Mutating a minibinder against a bacterial host attachment protein

The target is a bacterial host attachment protein: MNTPHFQMSKVIILVADASRARLLAVESPTGPLMELESLVNPAARLRQQDLSSDRQGRSFQSAGTGRSAMAETTTPKEQETAVFARELTQNLQERRKQGELEKLYVVAPPAFLGELRKHLGAEVASVVVAEIDKDYTRLDARELREKLPQYLK

The starting binder is: MRTRLTRIQRVARRGGDGRPSASFRISAYVRSRSRRRRRRLSATIRYSPDQTSARIRLYADGRPIGAYDLPEFEDPRDAREEAEEELEELAA

Predicted complex (target, then binder):
């Protein structure tokens, strides 16, 4: 009998930045954090040439300098960040649908937190208990636990 | 020709700080396709409840391209570093 396969509480802590994310849980409101899943957004990236320049997409391509206006609107890096944020929120939505997410703490630096908010659906947003605008992705689970409220309701 | 899990399990390769890392080739993934069109690579790591092992899944453009188990590590950070190293190797 696998007891418990330790039914963690359905409180999940998401700690993320644009490059990686960790989902953690606790067995009890005051207990230690345990890693559930991590997601890694890779260092290897599409080059700007592959997405924006080739062929220069616009009739003004003679101006490689048009890059200044176009690059400032949405860069390939920003697009990858948005894709990653969307993947994270899809993961959370799936957990919500499966009854595995009842309360969510979100820990992310301000810019990425804003990006996550753009993609949260109402069902996940309704269970966000707190947002902490710090980049704590480098803290181990014990260190991170100390940054969170002592009681994770 | 697939990469065997025993190769992965055996190579607690000496990283600079002692963390395990692995190098292998995913047999179902043929890298002969053009690398000039780089694909978005990503990975997920799902940890065992006792925090000592994990399953790593690799994706390109959201499609699975491989999966393997990391059978033993001391710190979940090592599993994340292993997945990052694998993605970097695939991207090279």
């Amino acid at each position: 009998m696998n007891t418990p396969h330790f039914q963690m509480s359905k409180v999940i802590i998401l700690v993320a930045d644009a490059s990686r994310a960790r989902l953690l849980a606790v067995e009890s409101p005051t207990g230690p954090l345990m890693e559930l899943e991590s997601l890694v957004n890779p260092a290897a990236r599409l080059r700007q040439q592959d997405l924006s320049s080739d062929r220069q997409g616009r009739s003004f391509q003679s101006a490689g300098t048009g890059r200044s206006a176009m690059a400032e609107t949405t860069t390939p890096k920003e697009q990858e960040t948005a894709v990653f944020a969307r993947e994270l929120t899809q993961n959370l939505q799936e957990r919500r649908k499966q009854g595995e997410l009842e309360k969510l703490y979100v820990v992310a630096p301000p810019a990425f937190l804003g990006e996550l908010r753009k993609h949260l659906g109402a069902e996940v947003a309704s269970v966000v208990v707190a947002e902490i605008d710090k980049d704590y992705t480098r803290l181990d689970a014990r260190e991170l636990r100390e940054k969170l409220p002592q009681y994770l309701k | 020709m697939r990469t065997r899990l025993t190769r992965i399990q055996r190579v607690a390769r000496r990283g600079g700080d002692g963390r395990p890392s692995a190098s292998f080739r995913i047999s179902a993934y043929v890298r002969s396709r053009s690398r000039r069109r780089r694909r978005r690579l990503s990975a997920t790591i799902r940890y065992s409840p006792d925090q000592t092992s994990a399953r790593i899944r690799l994706y390109a453009d959201g499609r699975p391209i491989g999966a393997y188990d990391l059978p033993e590590f001391e710190d979940p950070r090592d599993a994340r570093e292993e997945a990052e190293e694998e993605l970097e190797e695939l991207a090279a």

Every structure and binding outcome here is computed, not measured.

1. Would you expect R40D+R77Q to help this binder engage the target? Result: No, it should greatly hinder engagement. In the starting design, our first incumbent, binder R40 forms a salt bridge with target E87, and binder R77 hydrogen-bonds to the backbone of target R138. The variant has no reliable pose. Aspartate may repel target E87, but either mutation could be responsible.

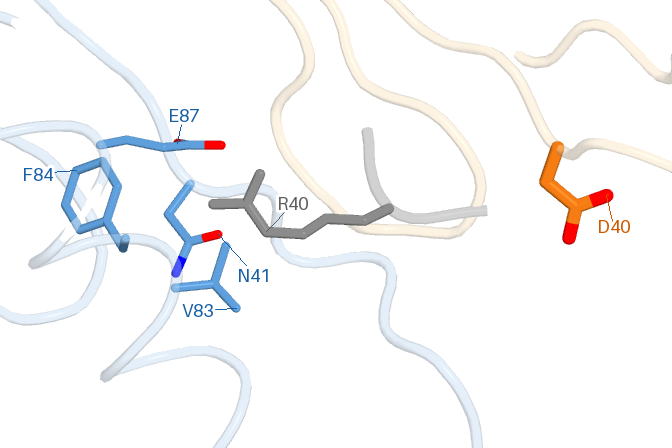
R40D overlaid on the incumbent's pose, with the old side chain gray, the new one orange, and target N41, V83, F84 and E87 blue. Here and below, any dashes link polar atoms that lie close in one sampled model; the discussion ignores those that don't recur across predictions.

2. Is P49L+R80I predicted to be deleterious to binding? Result: Yes, severely. Binder P49 only grazes target M34, while binder R80, on a helix, pairs with target E35 and lies against S38 and the like-charged R22. The variant cannot be placed with confidence, so the cause stays open.

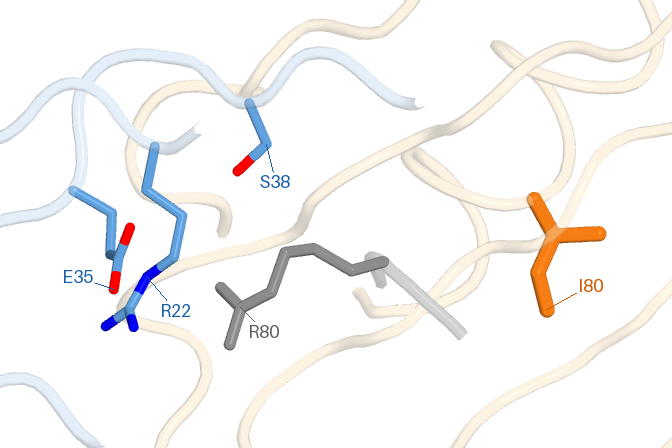
R80I overlaid near target R22, E35 and S38.

3. Is the R38S+I45V variant modelled as a worse binder than the incumbent? Result: Yes, far worse, with no dependable pose. Binder loop residue R38 rests on target L46, and binder strand residue I45 meets target S38 through packing and a backbone hydrogen bond. Both replacements are smaller and may give up useful packing.

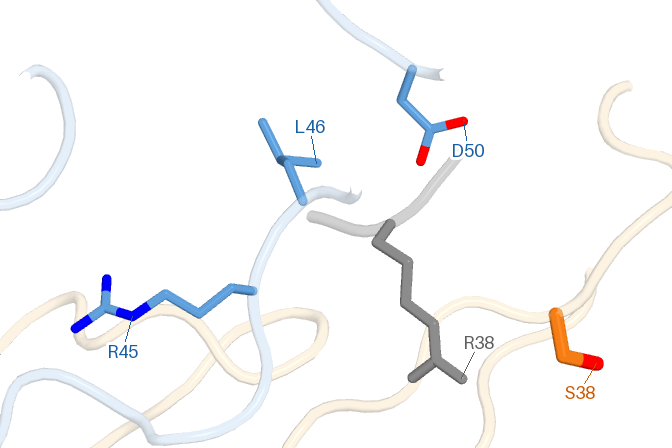
R38S overlaid near target R45, L46 and D50.

4. Does the P49L+R80S variant lose predicted affinity? Result: Yes, a great deal, and its placement is uncertain. Serine is probably too short to reproduce binder R80's contacts with target R22, E35 and S38. However, this step shares P49L with step 2, so we cannot single out position 80.

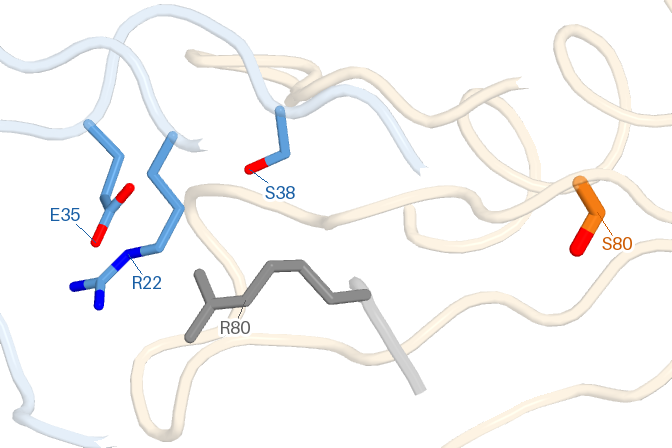
R80S overlaid near target R22, E35 and S38.

5. Would you expect S42D+A43E to help engagement? Result: No, it should hinder it badly. Binder S42 brushes target V40 and P42, and binder A43 pairs backbone to backbone with target V40. No convincing complex emerges, perhaps because two new carboxylates suit neither those nonpolar residues nor the target's nearby acids.

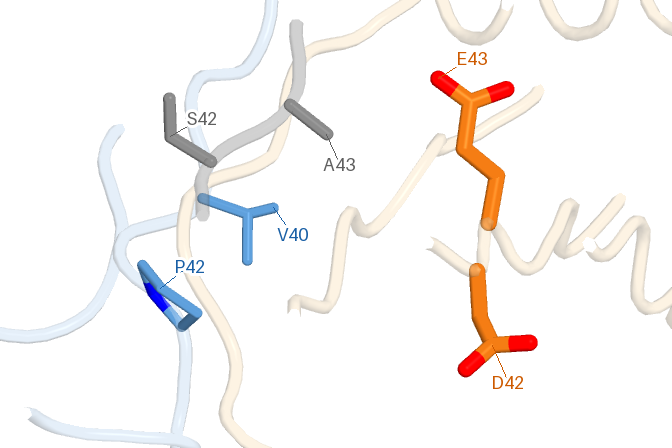
S42D+A43E overlaid near target V40 and P42.

6. Is Y47E+Q51M deleterious in the prediction? Result: Yes, strongly, leaving no trustworthy pose. Binder Y47 lies across target E35 through S38, hydrogen-bonding to L36 and S38, while binder Q51 bonds to the backbone of target E35. Glutamate would bring negative charge to an acidic stretch, and methionine lacks glutamine's hydrogen-bonding amide.

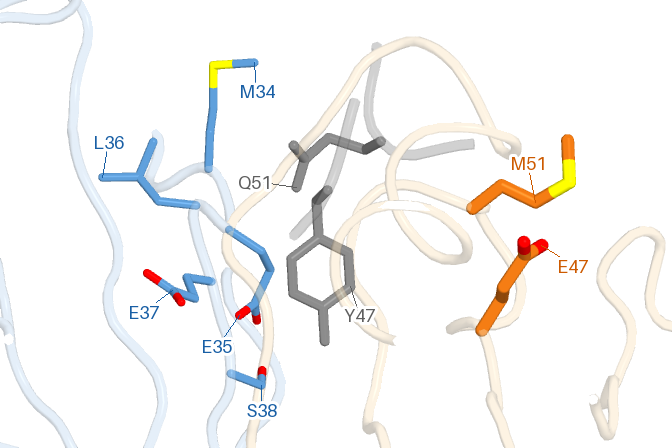
Y47E+Q51M overlaid near target M34 through S38.

7. Is Y47L+E84D expected to bind worse than the incumbent? Result: Yes, much worse, and the pose is unresolved. Leucine lacks the ring and hydroxyl of binder Y47. Binder E84 forms a salt bridge with target R20 and touches V40, contacts the shorter aspartate may struggle to reach.

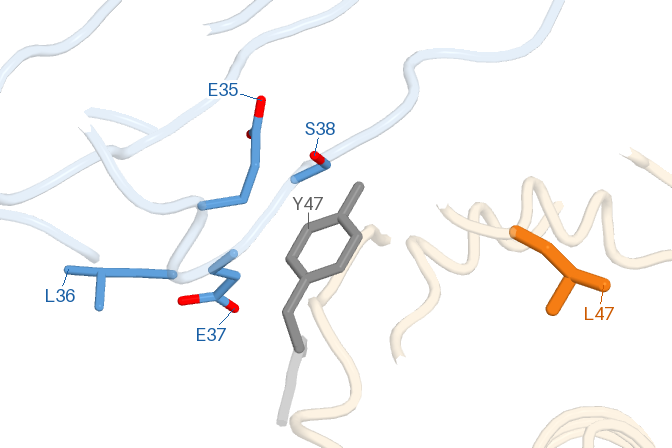
Y47L overlaid near target E35 through S38.

8. Does the P49R+P71E variant lose computed affinity? Result: No, it is predicted to gain affinity. Where binder P49 merely grazes target M34, R49 reaches from its loop to form a salt bridge with target E27. Binder position 71 makes no lasting contact before or after, so the bridge is a plausible explanation, although the mutations are not tested separately. Both pass into the new incumbent.

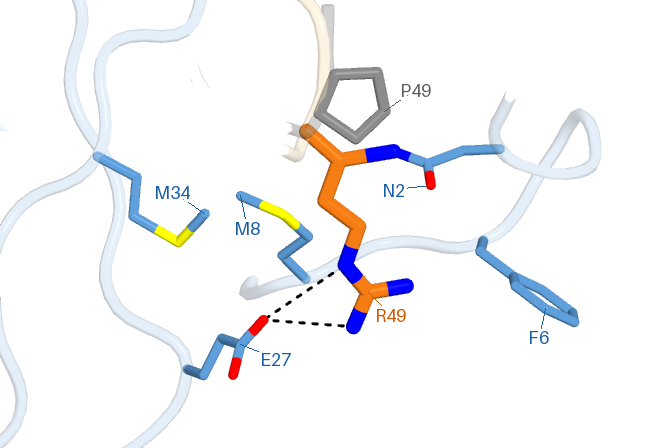
P49R with target F6, E27 and M34.

9. Would you expect R80E+A83F to help the new incumbent engage? Result: No, it should be a major hindrance. Reversing binder R80's charge puts an acid near its former partner, target E35. Binder A83 sits lightly against target V40, where phenylalanine might be crowded. Without a credible pose, both explanations are conjecture.

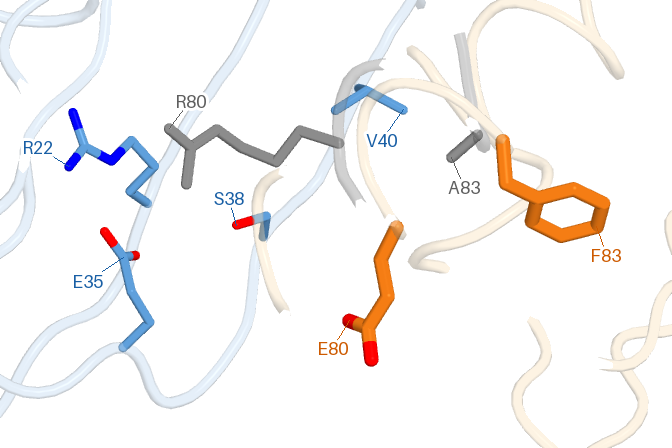
R80E+A83F overlaid near target R22, E35, S38 and V40.

10. Is R46Y+A91I deleterious to modelled binding? Result: Yes, highly, and no clear docking is found. Binder R46 lies against target E37 and pairs with its charge, which neutral tyrosine cannot do. Binder A91 has no persistent contact, making the lost salt bridge the likelier cause.

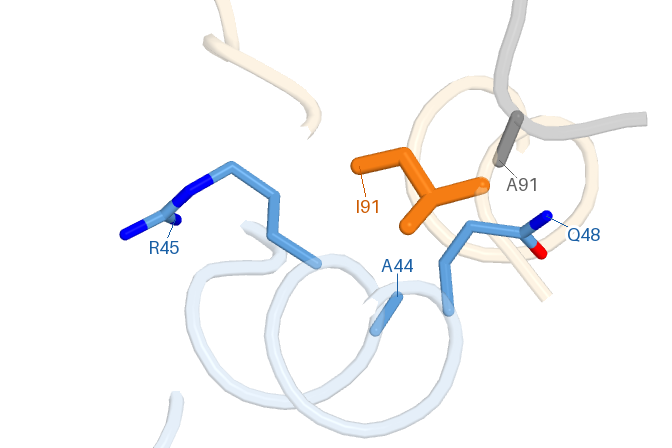
A91I overlaid near target A44, R45 and Q48.

11. Is R80L+L87A predicted to bind worse than the incumbent? Result: Yes, far worse. In a shifted pose, binder L80 touches target R20 and R22, without arginine's contacts to E35 and S38. Binder A87 meets target P42 where leucine skimmed V40, and binder R77 gains contact with target D140. This mix of gains and losses does not readily explain so large a drop.

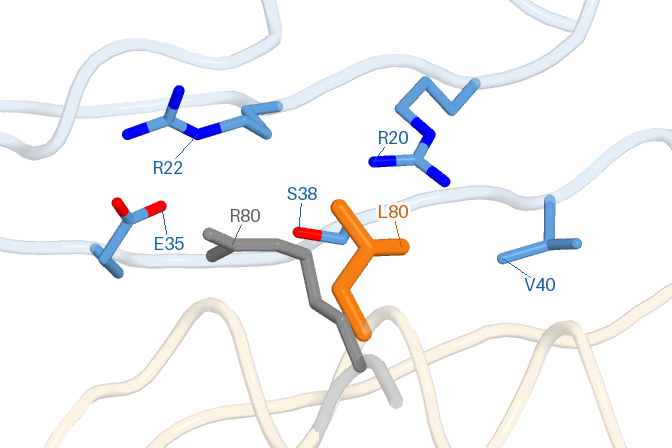
R80L with target R20, R22, E35 and S38.

12. Does the R37Q+R40F variant lose predicted affinity? Result: Yes, substantially. The binder shifts, and its F40 rests against target Q79 and V83, whereas arginine combined V83 contact with a salt bridge to target E87. Binder position 37 loses a faint contact with target Q49. Nonpolar packing may be a poor substitute for charge pairing here.

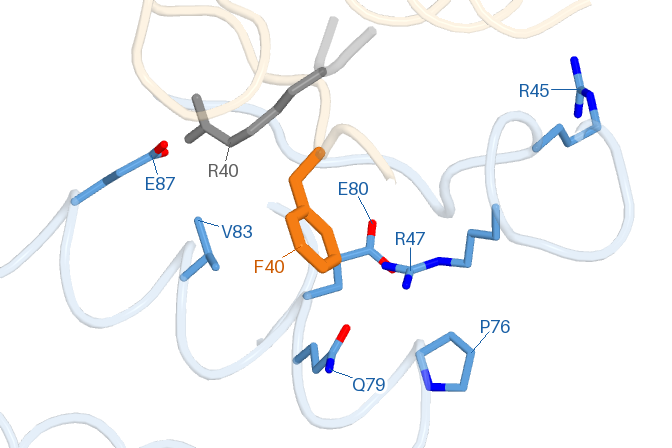
R40F with target Q79, E80, V83 and E87.

13. Would you expect R49P+R80F to help engagement? Result: No, engagement should suffer greatly. Restoring proline removes the binder's charged partner for target E27, while a rigid ring may fit poorly where binder R80 meets target R22, E35 and S38. No reliable pose is available to check either idea.

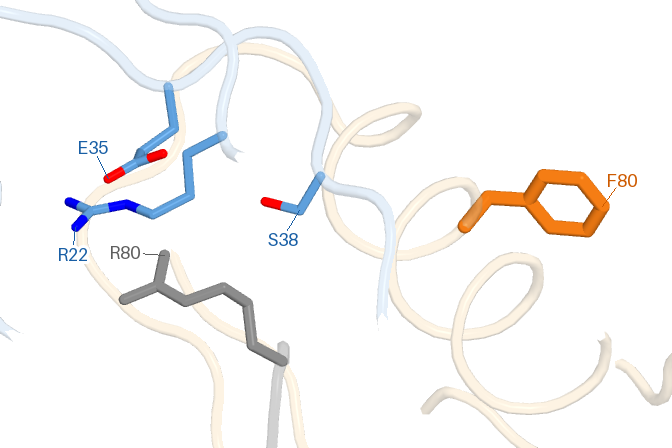
R80F overlaid near target R22, E35 and S38.

14. Is I45W+R46K computed to be deleterious? Result: Yes, very much so, with the binder's placement in doubt. Binder I45 nestles against target S38 and V40, where bulky tryptophan could disturb the strand pairing. Lysine keeps binder R46's charge but may meet target E37 with a less suitable geometry.

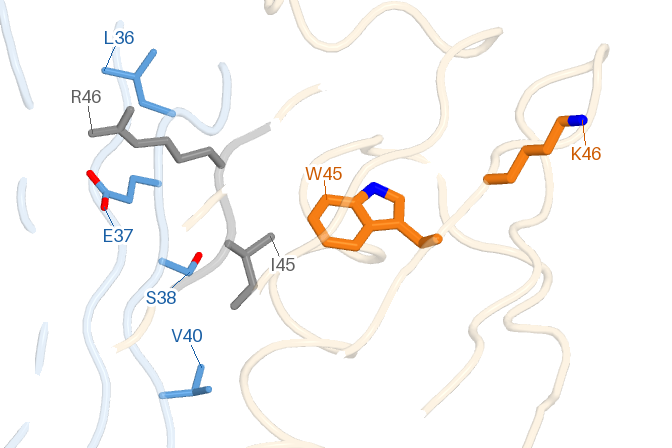
I45W+R46K overlaid near target L36, E37, S38 and V40.

15. Is L41V+R49M expected to bind worse than the incumbent? Result: Yes, by a wide margin, and it has no settled pose. Binder L41 makes only glancing contact with target N41 and P42. Methionine cannot keep binder R49's salt bridge to target E27, which suggests that charge matters, though L41V may contribute.

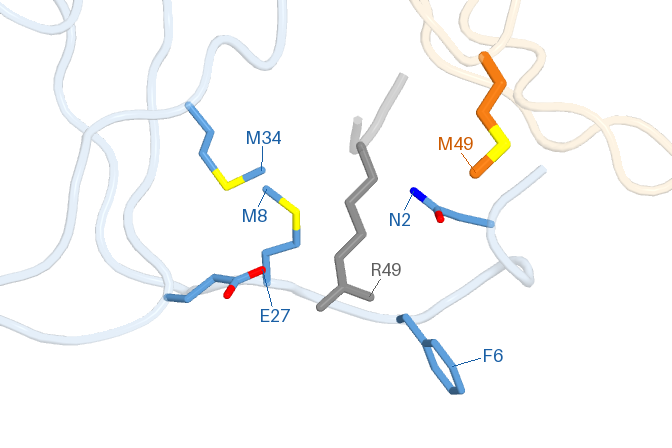
R49M overlaid near target F6, E27 and M34.

16. Does the R39G+R80D variant lose modelled affinity? Result: Yes, the predicted loss is large, and the pose uncertain. Binder R39 has no regular target partner, but glycine could loosen its loop. Aspartate at binder position 80 could turn attraction to target E35 into repulsion.

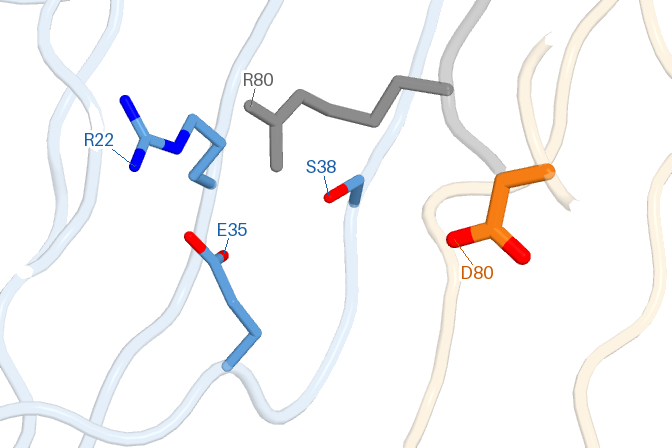
R80D overlaid near target R22, E35 and S38.

17. Would you expect S42R+R80I to help the binder engage? Result: Yes, it should help. Binder S42 scarcely reaches target V40, but R42 hydrogen-bonds to target N41, lies against F84 and forms a salt bridge with E87. The pose shifts, and binder R40 trades target E87 for E80. Binder I80 gives up the bridge to target E35 but contacts R20, R22 and S38 without bringing a like charge. Binder R49 adds contact with target F6, and binder R77 with target R138 and L139. R80I also appears in the unfavorable step 2, so its context seems to matter, and neither mutation alone can take the credit. Both are kept.

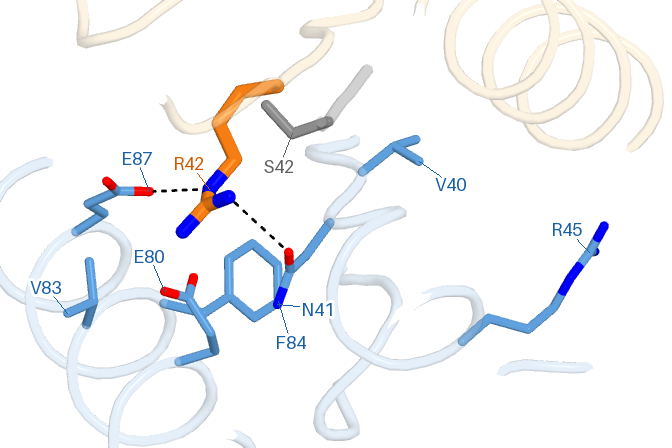
S42R with target V40, N41, F84 and E87.

The best design overall carries S42R+P49R+P71E+R80I and is predicted, with a confidently modelled interface, to bind far better than the start: MRTRLTRIQRVARRGGDGRPSASFRISAYVRSRSRRRRRRLRATIRYSRDQTSARIRLYADGRPIGAYDLEEFEDPRDAIEEAEEELEELAA

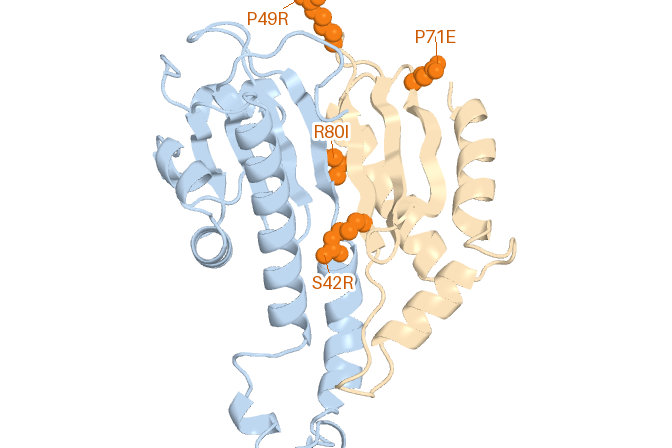
The final complex, with the target pale blue, the binder pale orange, and the side chains from S42R+P49R+P71E+R80I as orange spheres.

What, then, does this target want? Since mutations come in pairs, lessons about single positions are inferences. The predictions favor a binder strand whose A43, I45 and Y47 pair with the backbone of target V40, S38 and L36, keeping a small, a branched nonpolar and an aromatic side chain, respectively.

Around that strand, they favor arginines facing acids: binder R38, R40, R42, R46 and R49 meet target D54, E80, E87, E37 and E27, in that order. Along the binder's helix the charges reverse, with its E84 and E88 meeting target R20 and R45, while its L87 covers target V40 and P42. Binder position 80 accepts isoleucine in the company of R42 and R49.

The predictions argue against acids at binder positions 40, 42, 43, 47 and 80, against bulky rings at 45, 80 and 83, and against removing the positive charges at 38, 40, 46 and 49.